Student: The target is a CheW-like domain-containing protein.

Target sequence: MISVLPFHLAAQQYAVPLEHVLRVVPMLLPTQLPGAPANIAGVVSIHGQILPVIDLAHVFRLPELKVDLWTPMIWLSTSTRELLIPVSSVEEISQAV

Starting nanobody sequence: QVQLVESGGGLVQAGGSLRLSCVVSGSVNINTAMGWYRQAPGKQRELVAAITYDDITYYVDSVKGRFTISKDNAKKTVYLQMNSLKPEDTADYFCNLHRFQPGRKDVWGQGTQVTVSS

Co-folded model of the target and the binder:
């Protein structure tokens, strides 16, 4: 059993292992990055660190996510870097097999 | 339950300063963000500034460089330092706690009035 953070992209529910989740933060005003690949929605600065905002809905070929200042983003740590994922909503932490 | 209590409003001359405080009571989820909104007579409530747990801040353009949002986690208090005040800043100021979970409504304080005279 592992703890997961459930979330939605459009109508679909997904989950990410909690060990990779640093925090959920609001989207606020991410800076667009000129010339970035279509999968990169922009960047944000957190404590002087520039982090990519990944358009996961685009990666999964889902409908475009309608975002506002309060859209949640999941702040992830992978083996190679940290990144942020805008999502439609987040749920309560739960357990998975 | 979460409650928000604002204080620090009042009457001030243009060019003056005020510091608003918002004391949070109850349990606060780490995945929340807090902010200050304002509402002038006859206008819609607008977001003025916001701060996250990690001190990521947002300001509406009209207050950038004049207002500073901050927090003291030990005191469970969020502040709005308002400098170089203008008559256009006259409004009721409301503390807000934003909740990300579906079906959860934001928490609002009762507000504190700021009046800036010329």
């Amino acid at each position: 059993m592992i703890s997961v953070l459930p979330f939605h992209l459009a109508a679909q529910q997904y989950a990410v292992p909690l060990e990779h989740v640093l925090r959920v933060v609001p989207m606020l005003l991410p800076t667009q990055l000129p010339g970035a690949p279509a999968n990169i929605a922009g960047v944000v600065s957190i404590h002087g660190q520039i982090l990519p905002v990944i358009d996961l809905a685009h990666v999964f070929r889902l409908p475009e996510l309608k975002v506002d200042l309060w859209t949640p983003m999941i702040w992830l740590s992978t083996s190679t870097r940290e990144l942020l994922i805008p999502v439609s909503s987040v749920e309560e932490i739960s357990q998975a097999v | 339950q979460v409650q928000l209590v604002e204080s620090g409003g009042g009457l001030v001359q243009a060019g003056g300063s005020l510091r608003l405080s918002c004391v949070v009571s109850g349990s606060v989820n780490i995945n929340t963000a807090m902010g200050w909104y304002r509402q002038a007579p006859g206008k819609q409530r607008e977001l003025v500034a916001a701060i996250t747990y990690d001190d990521i801040t947002y300001y509406v353009d009209s207050v950038k460089g004049r207002f500073t949002i901050s927090k003291d986690n030990a005191k469970k208090t969020v502040y709005l330092q308002m400098n170089s005040l203008k008559p256009e800043d006259t409004a009721d100021y409301f503390c807000n706690l934003h909740r990300f979970q579906p079906g959860r409504k934001d928490v609002w304080g009762q507000g504190t009035q700021v009046t800036v005279s010329s």

Tutor: All the structures and outcomes we discuss are computed predictions, not measurements.

Student: Numbering each chain sequentially, what does R104P in the binder's CDR3 do?

Tutor: Predicted affinity increases greatly, and this becomes the parent, the design that further mutations build on. Neither side chain keeps hold of the target, so proline may act by shaping the loop. Binder I56 gains target V25 and L28, and binder Q101 gains target V90, although binder N31 and Y37 lose hydrogen bonds and Y53 leaves target R23.

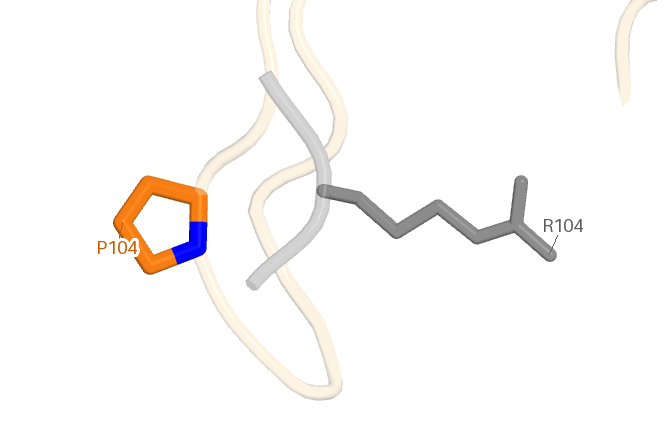
R104P, old side chain gray and new orange, with no target residue (blue in close-ups) near enough to draw. Here and below, any dashes link polar atoms that lie close in one sampled model; some don't hold up in repeat predictions, and the text doesn't count them.

Student: What about G103S next door?

Tutor: Predicted affinity is far lower, so glycine stays. It has no steady partner, and serine only grazes target E92, while binder I56 loses target V25 and L28. This version of the loop may need glycine's flexibility.

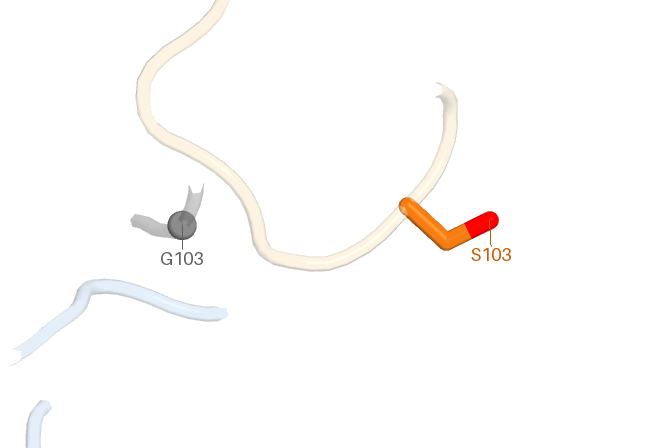
G103S, with no target residue close enough to show.

Student: How does I30P in CDR1 fare?

Tutor: Predicted affinity increases, and the mutation joins the parent. Proline rests against target R23 as isoleucine does, and binder Y53 regains that arginine. The benefit may come from a stiffer loop positioning its neighbors.

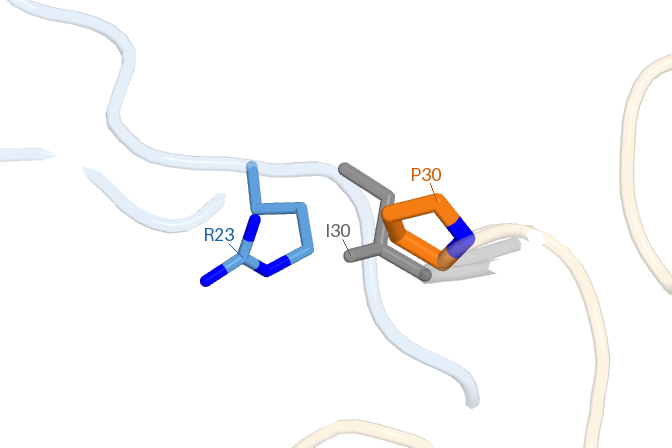
I30P beside target R23.

Student: And D54S in CDR2?

Tutor: Predicted affinity decreases sharply, and the parent stands. Aspartate forms a salt bridge with target R23 and a backbone hydrogen bond with target H47. With serine, no reliable complex emerges, plausibly because a short, neutral side chain cannot balance the arginine's charge.

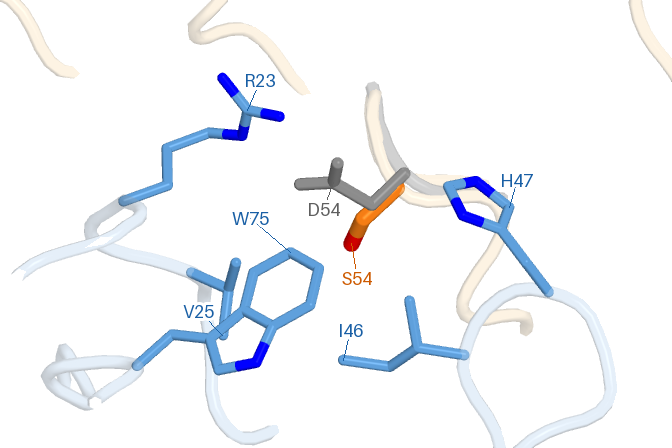
D54S laid onto the parent's pose, with target R23, I46 and H47.

Student: What happens with F100Y in CDR3?

Tutor: Predicted affinity is much lower, so phenylalanine stays. Both rings lie against target V24, V25, P26 and W70. Tyrosine adds a hydrogen bond to the V24 backbone, but binder Q101 loses its own to the backbone of target V90. Burying a hydroxyl in this nonpolar patch may cost more than the new bond repays.

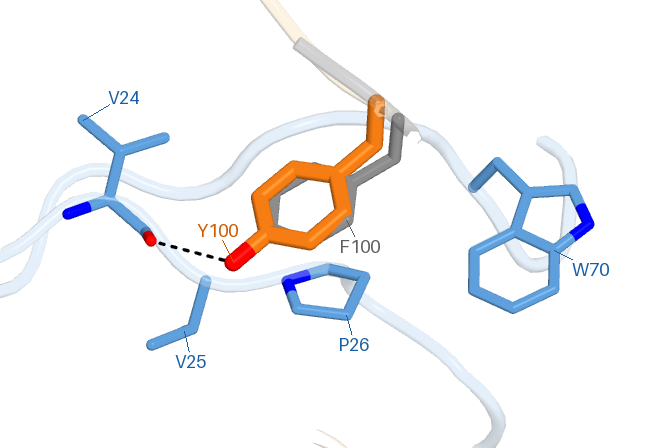
F100Y among target V24, V25, P26 and W70.

Student: What about its neighbor, with Q101M?

Tutor: Predicted affinity decreases, leaving the parent unchanged. Glutamine touches target V90 and hydrogen-bonds to its backbone, whereas methionine leans on target V24. Binder I56 also loses target V25 and L28. Gains elsewhere, including binder L47 and A50 against target W70, apparently fail to compensate.

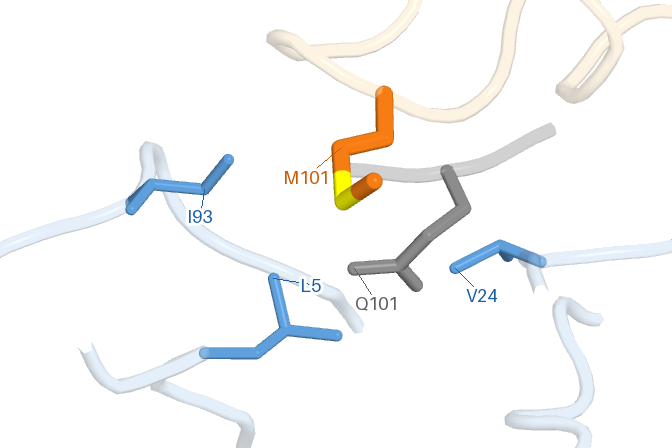
Q101M with target L5, V24 and I93.

Student: How does a round combining A33Q, I56L and F100Y go?

Tutor: Predicted affinity is far lower, the binder cannot be placed with confidence, and none is kept. In the parent, A33 in CDR1 meets target W70, while I56 in CDR2 meets target V25, L28 and I46. F100Y is already costly alone, so the other mutations' share is unknown.

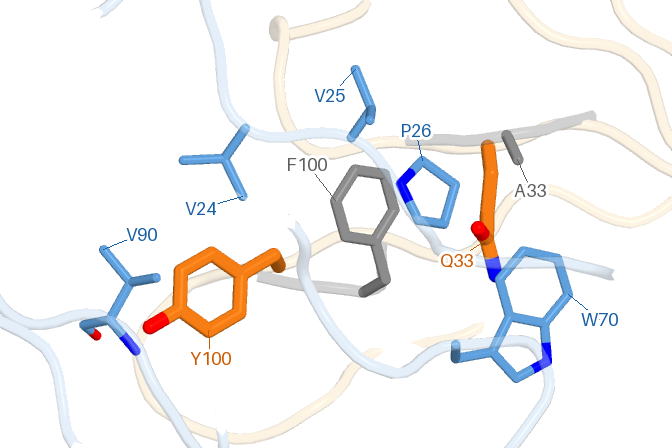
F100Y and A33Q laid onto the parent's pose, with target V24, P26 and W70.

Student: And P30H, D54F and Q101V?

Tutor: Predicted affinity decreases steeply, with no trustworthy pose, so the parent stays. The mutations replace the proline against target R23, the charge that pairs with it, and the glutamine bonded to target V90. Losing the charge is a plausible cause, given D54S, but this round does not isolate it.

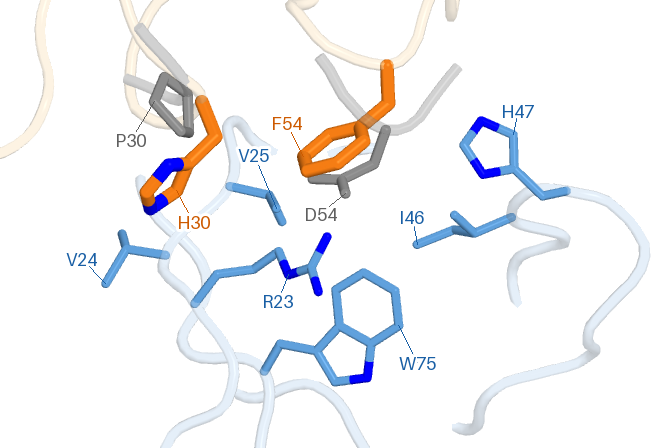
D54F and P30H near target R23, I46 and H47.

Student: What does T52K in CDR2 do?

Tutor: Predicted affinity is much lower, and threonine is retained. It sits against target P26, whereas the lysine variant finds no dependable placement. A long, charged side chain probably fits poorly against that nonpolar ring.

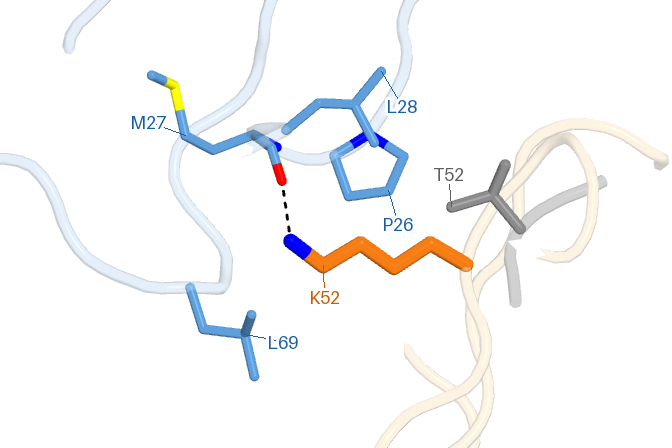
T52K with target P26, M27, L28 and L69.

Student: What about P30V, D54E and Y58F?

Tutor: There is a large decrease in predicted affinity, so all are dropped. Valine still touches target R23, and glutamate preserves the salt bridge and the bond to target H47. In CDR2, phenylalanine keeps target L28 and L69 but loses L29, and binder I56 loses L28. These modest changes do not explain so large an effect.

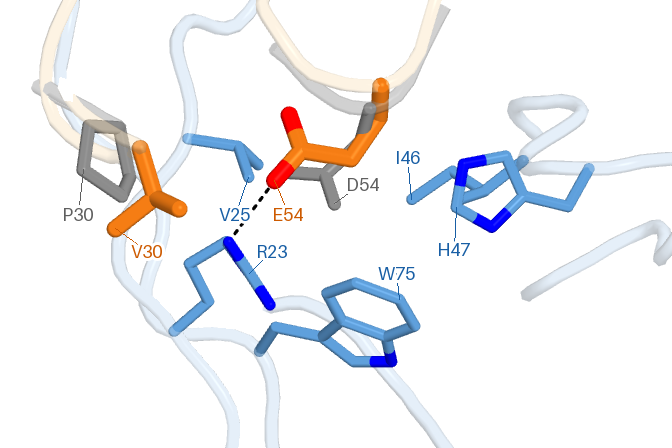
D54E and P30V near target R23, I46 and H47.

Student: How do H98R, Q101M and G103S fare together?

Tutor: Predicted affinity is higher, and all three CDR3 mutations enter the parent. Arginine lies against target W70, as histidine does. Methionine trades glutamine's hold on target V90 for a hydrophobic cluster of target L5, L18, V21, V24 and I93, which suits its flexible, nonpolar chain. Serine settles against target E92, where glycine has no lasting contact.

Q101M and G103S each lower predicted affinity when made singly, so the combination may reseat the loop. H98R is untested alone, and no single mutation can take the credit.

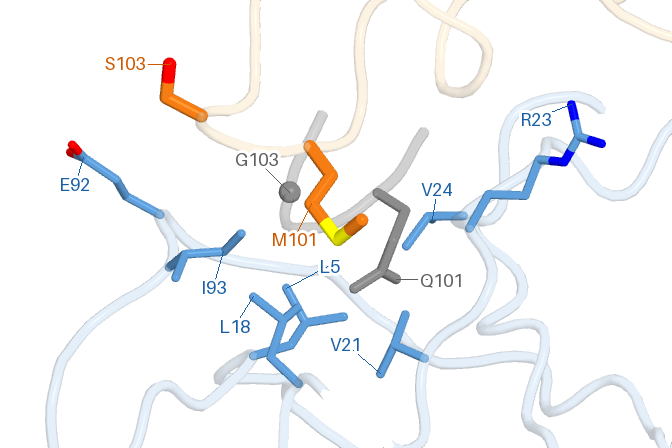
Q101M and G103S with target L5, L18, V21, V24, E92 and I93.

Student: What comes of A50R, T52S and P104E?

Tutor: Predicted affinity decreases greatly, no convincing complex forms, and the parent holds. There, A50 and T52 in CDR2 touch target W70 and P26 respectively, and P104 now rests on target V90 and E91. Arginine might crowd W70, and glutamate might be repelled by E91, but the effects cannot be separated.

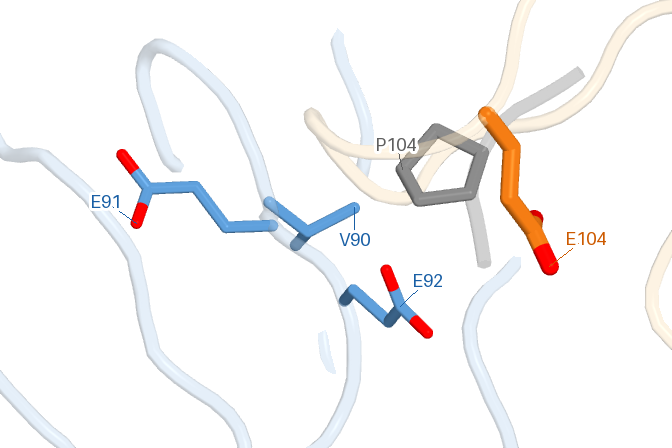
P104E laid onto the parent's pose, with target V90, E91 and E92.

Student: And F100V, M101H and P104A?

Tutor: Predicted affinity is far lower and the pose is uncertain, so none carries forward. The binder gives up its ring against target V24, P26 and P72, its methionine in the hydrophobic cluster, and its proline by target V90. Both packing and loop shape probably suffer.

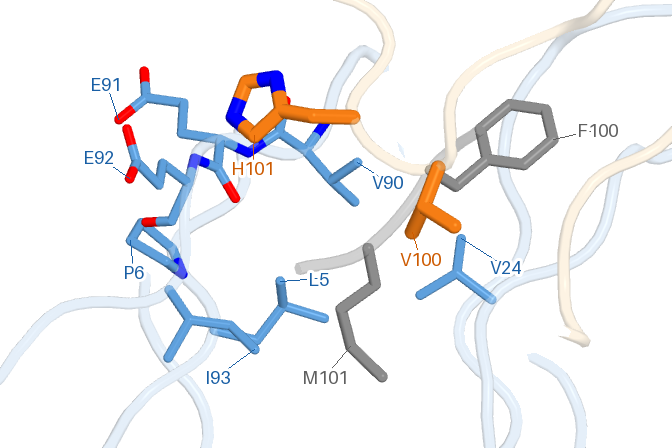
M101H and F100V laid onto the parent's pose, with target L5, V24 and I93.

Student: What does R99I in CDR3 change?

Tutor: Predicted affinity is essentially unchanged, and the parent stays. Neither residue steadily engages the target, which may explain the tolerance. Elsewhere, binder P30 gains a backbone hydrogen bond to target R23, and binder M101 loses target L18.

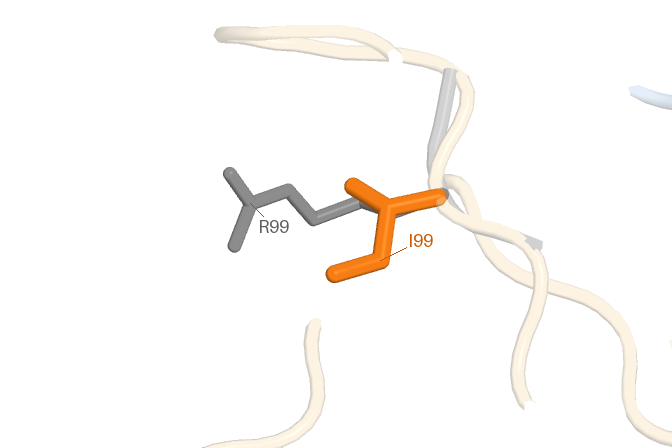
R99I, with no target residue near enough to show.

Student: What if R99I comes with D54E and M101L?

Tutor: Predicted affinity decreases, so the set is discarded. Position 99 still lacks a partner, and glutamate keeps the salt bridge while also reaching target W75. Leucine holds target L5, V24 and I93 but misses L18 and V21, and binder P102 loses I93. Branched leucine may fill the cluster less well, though glutamate could also contribute.

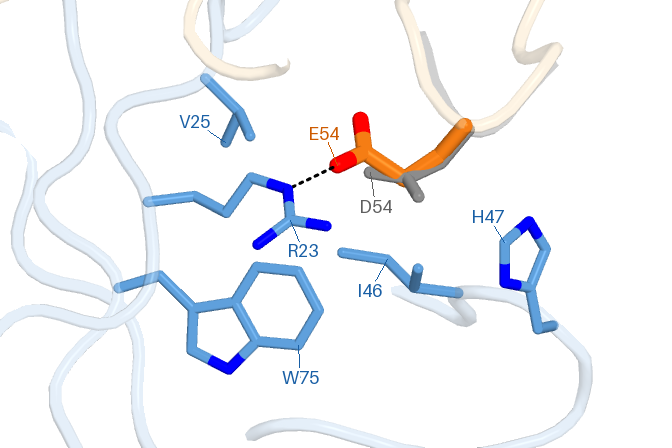
D54E with target R23, I46, H47 and W75.

Student: How about P30D, D54Y and Y58V?

Tutor: Predicted affinity is lower, and the parent is kept. The salt bridge to target R23 passes from binder position 54 to D30, while tyrosine hydrogen-bonds to R23 and reaches target W75. Valine keeps target L69 but loses L29, and binder L47 leaves target W70. The relocated charge may not make up for the lost packing.

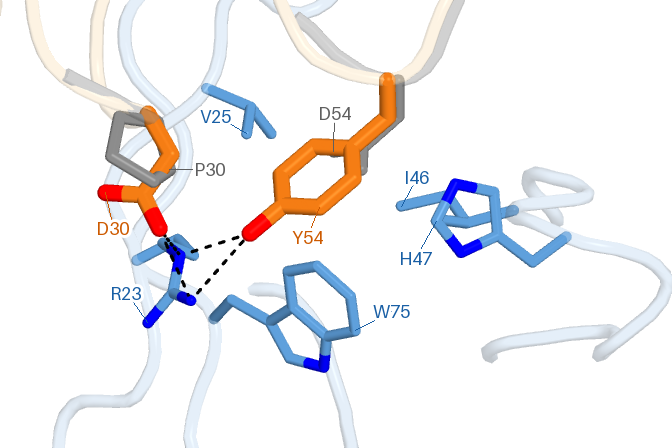
D54Y and P30D near target R23, H47 and W75.

Student: Which design is best overall?

Tutor: The one carrying I30P, H98R, Q101M, G103S and R104P. Its predicted affinity is far higher than the starting design's, and its interface is modelled with confidence.

Its sequence is: QVQLVESGGGLVQAGGSLRLSCVVSGSVNPNTAMGWYRQAPGKQRELVAAITYDDITYYVDSVKGRFTISKDNAKKTVYLQMNSLKPEDTADYFCNLRRFMPSPKDVWGQGTQVTVSS

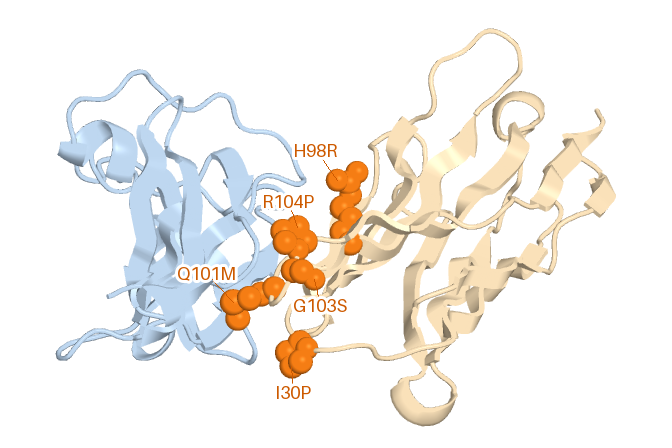
The final complex, target pale blue and binder pale orange, with mutated side chains as orange spheres.

Student: What does this target want from a binder?

Tutor: The predictions favor a largely nonpolar grip from CDR3: phenylalanine at 100 against target V24, P26 and P72, and methionine at 101 in the cluster around target L5 and I93, when accompanied by R98 and S103. Prolines at 30 and 104 help, perhaps by shaping their loops.

In CDR2, they favor aspartate at 54 pairing with target R23, compact threonine at 52 on target P26, and keeping I56 on target I46 and Y58 on target L29 and L69. Binder A33, Y37, L47, A50 and R98 surround target W70.

They argue against tyrosine at 100, lysine at 52 and serine at 54. Other replacements at 54, and larger side chains at 33 or 50, also look unfavorable, though that evidence comes only from combined mutations.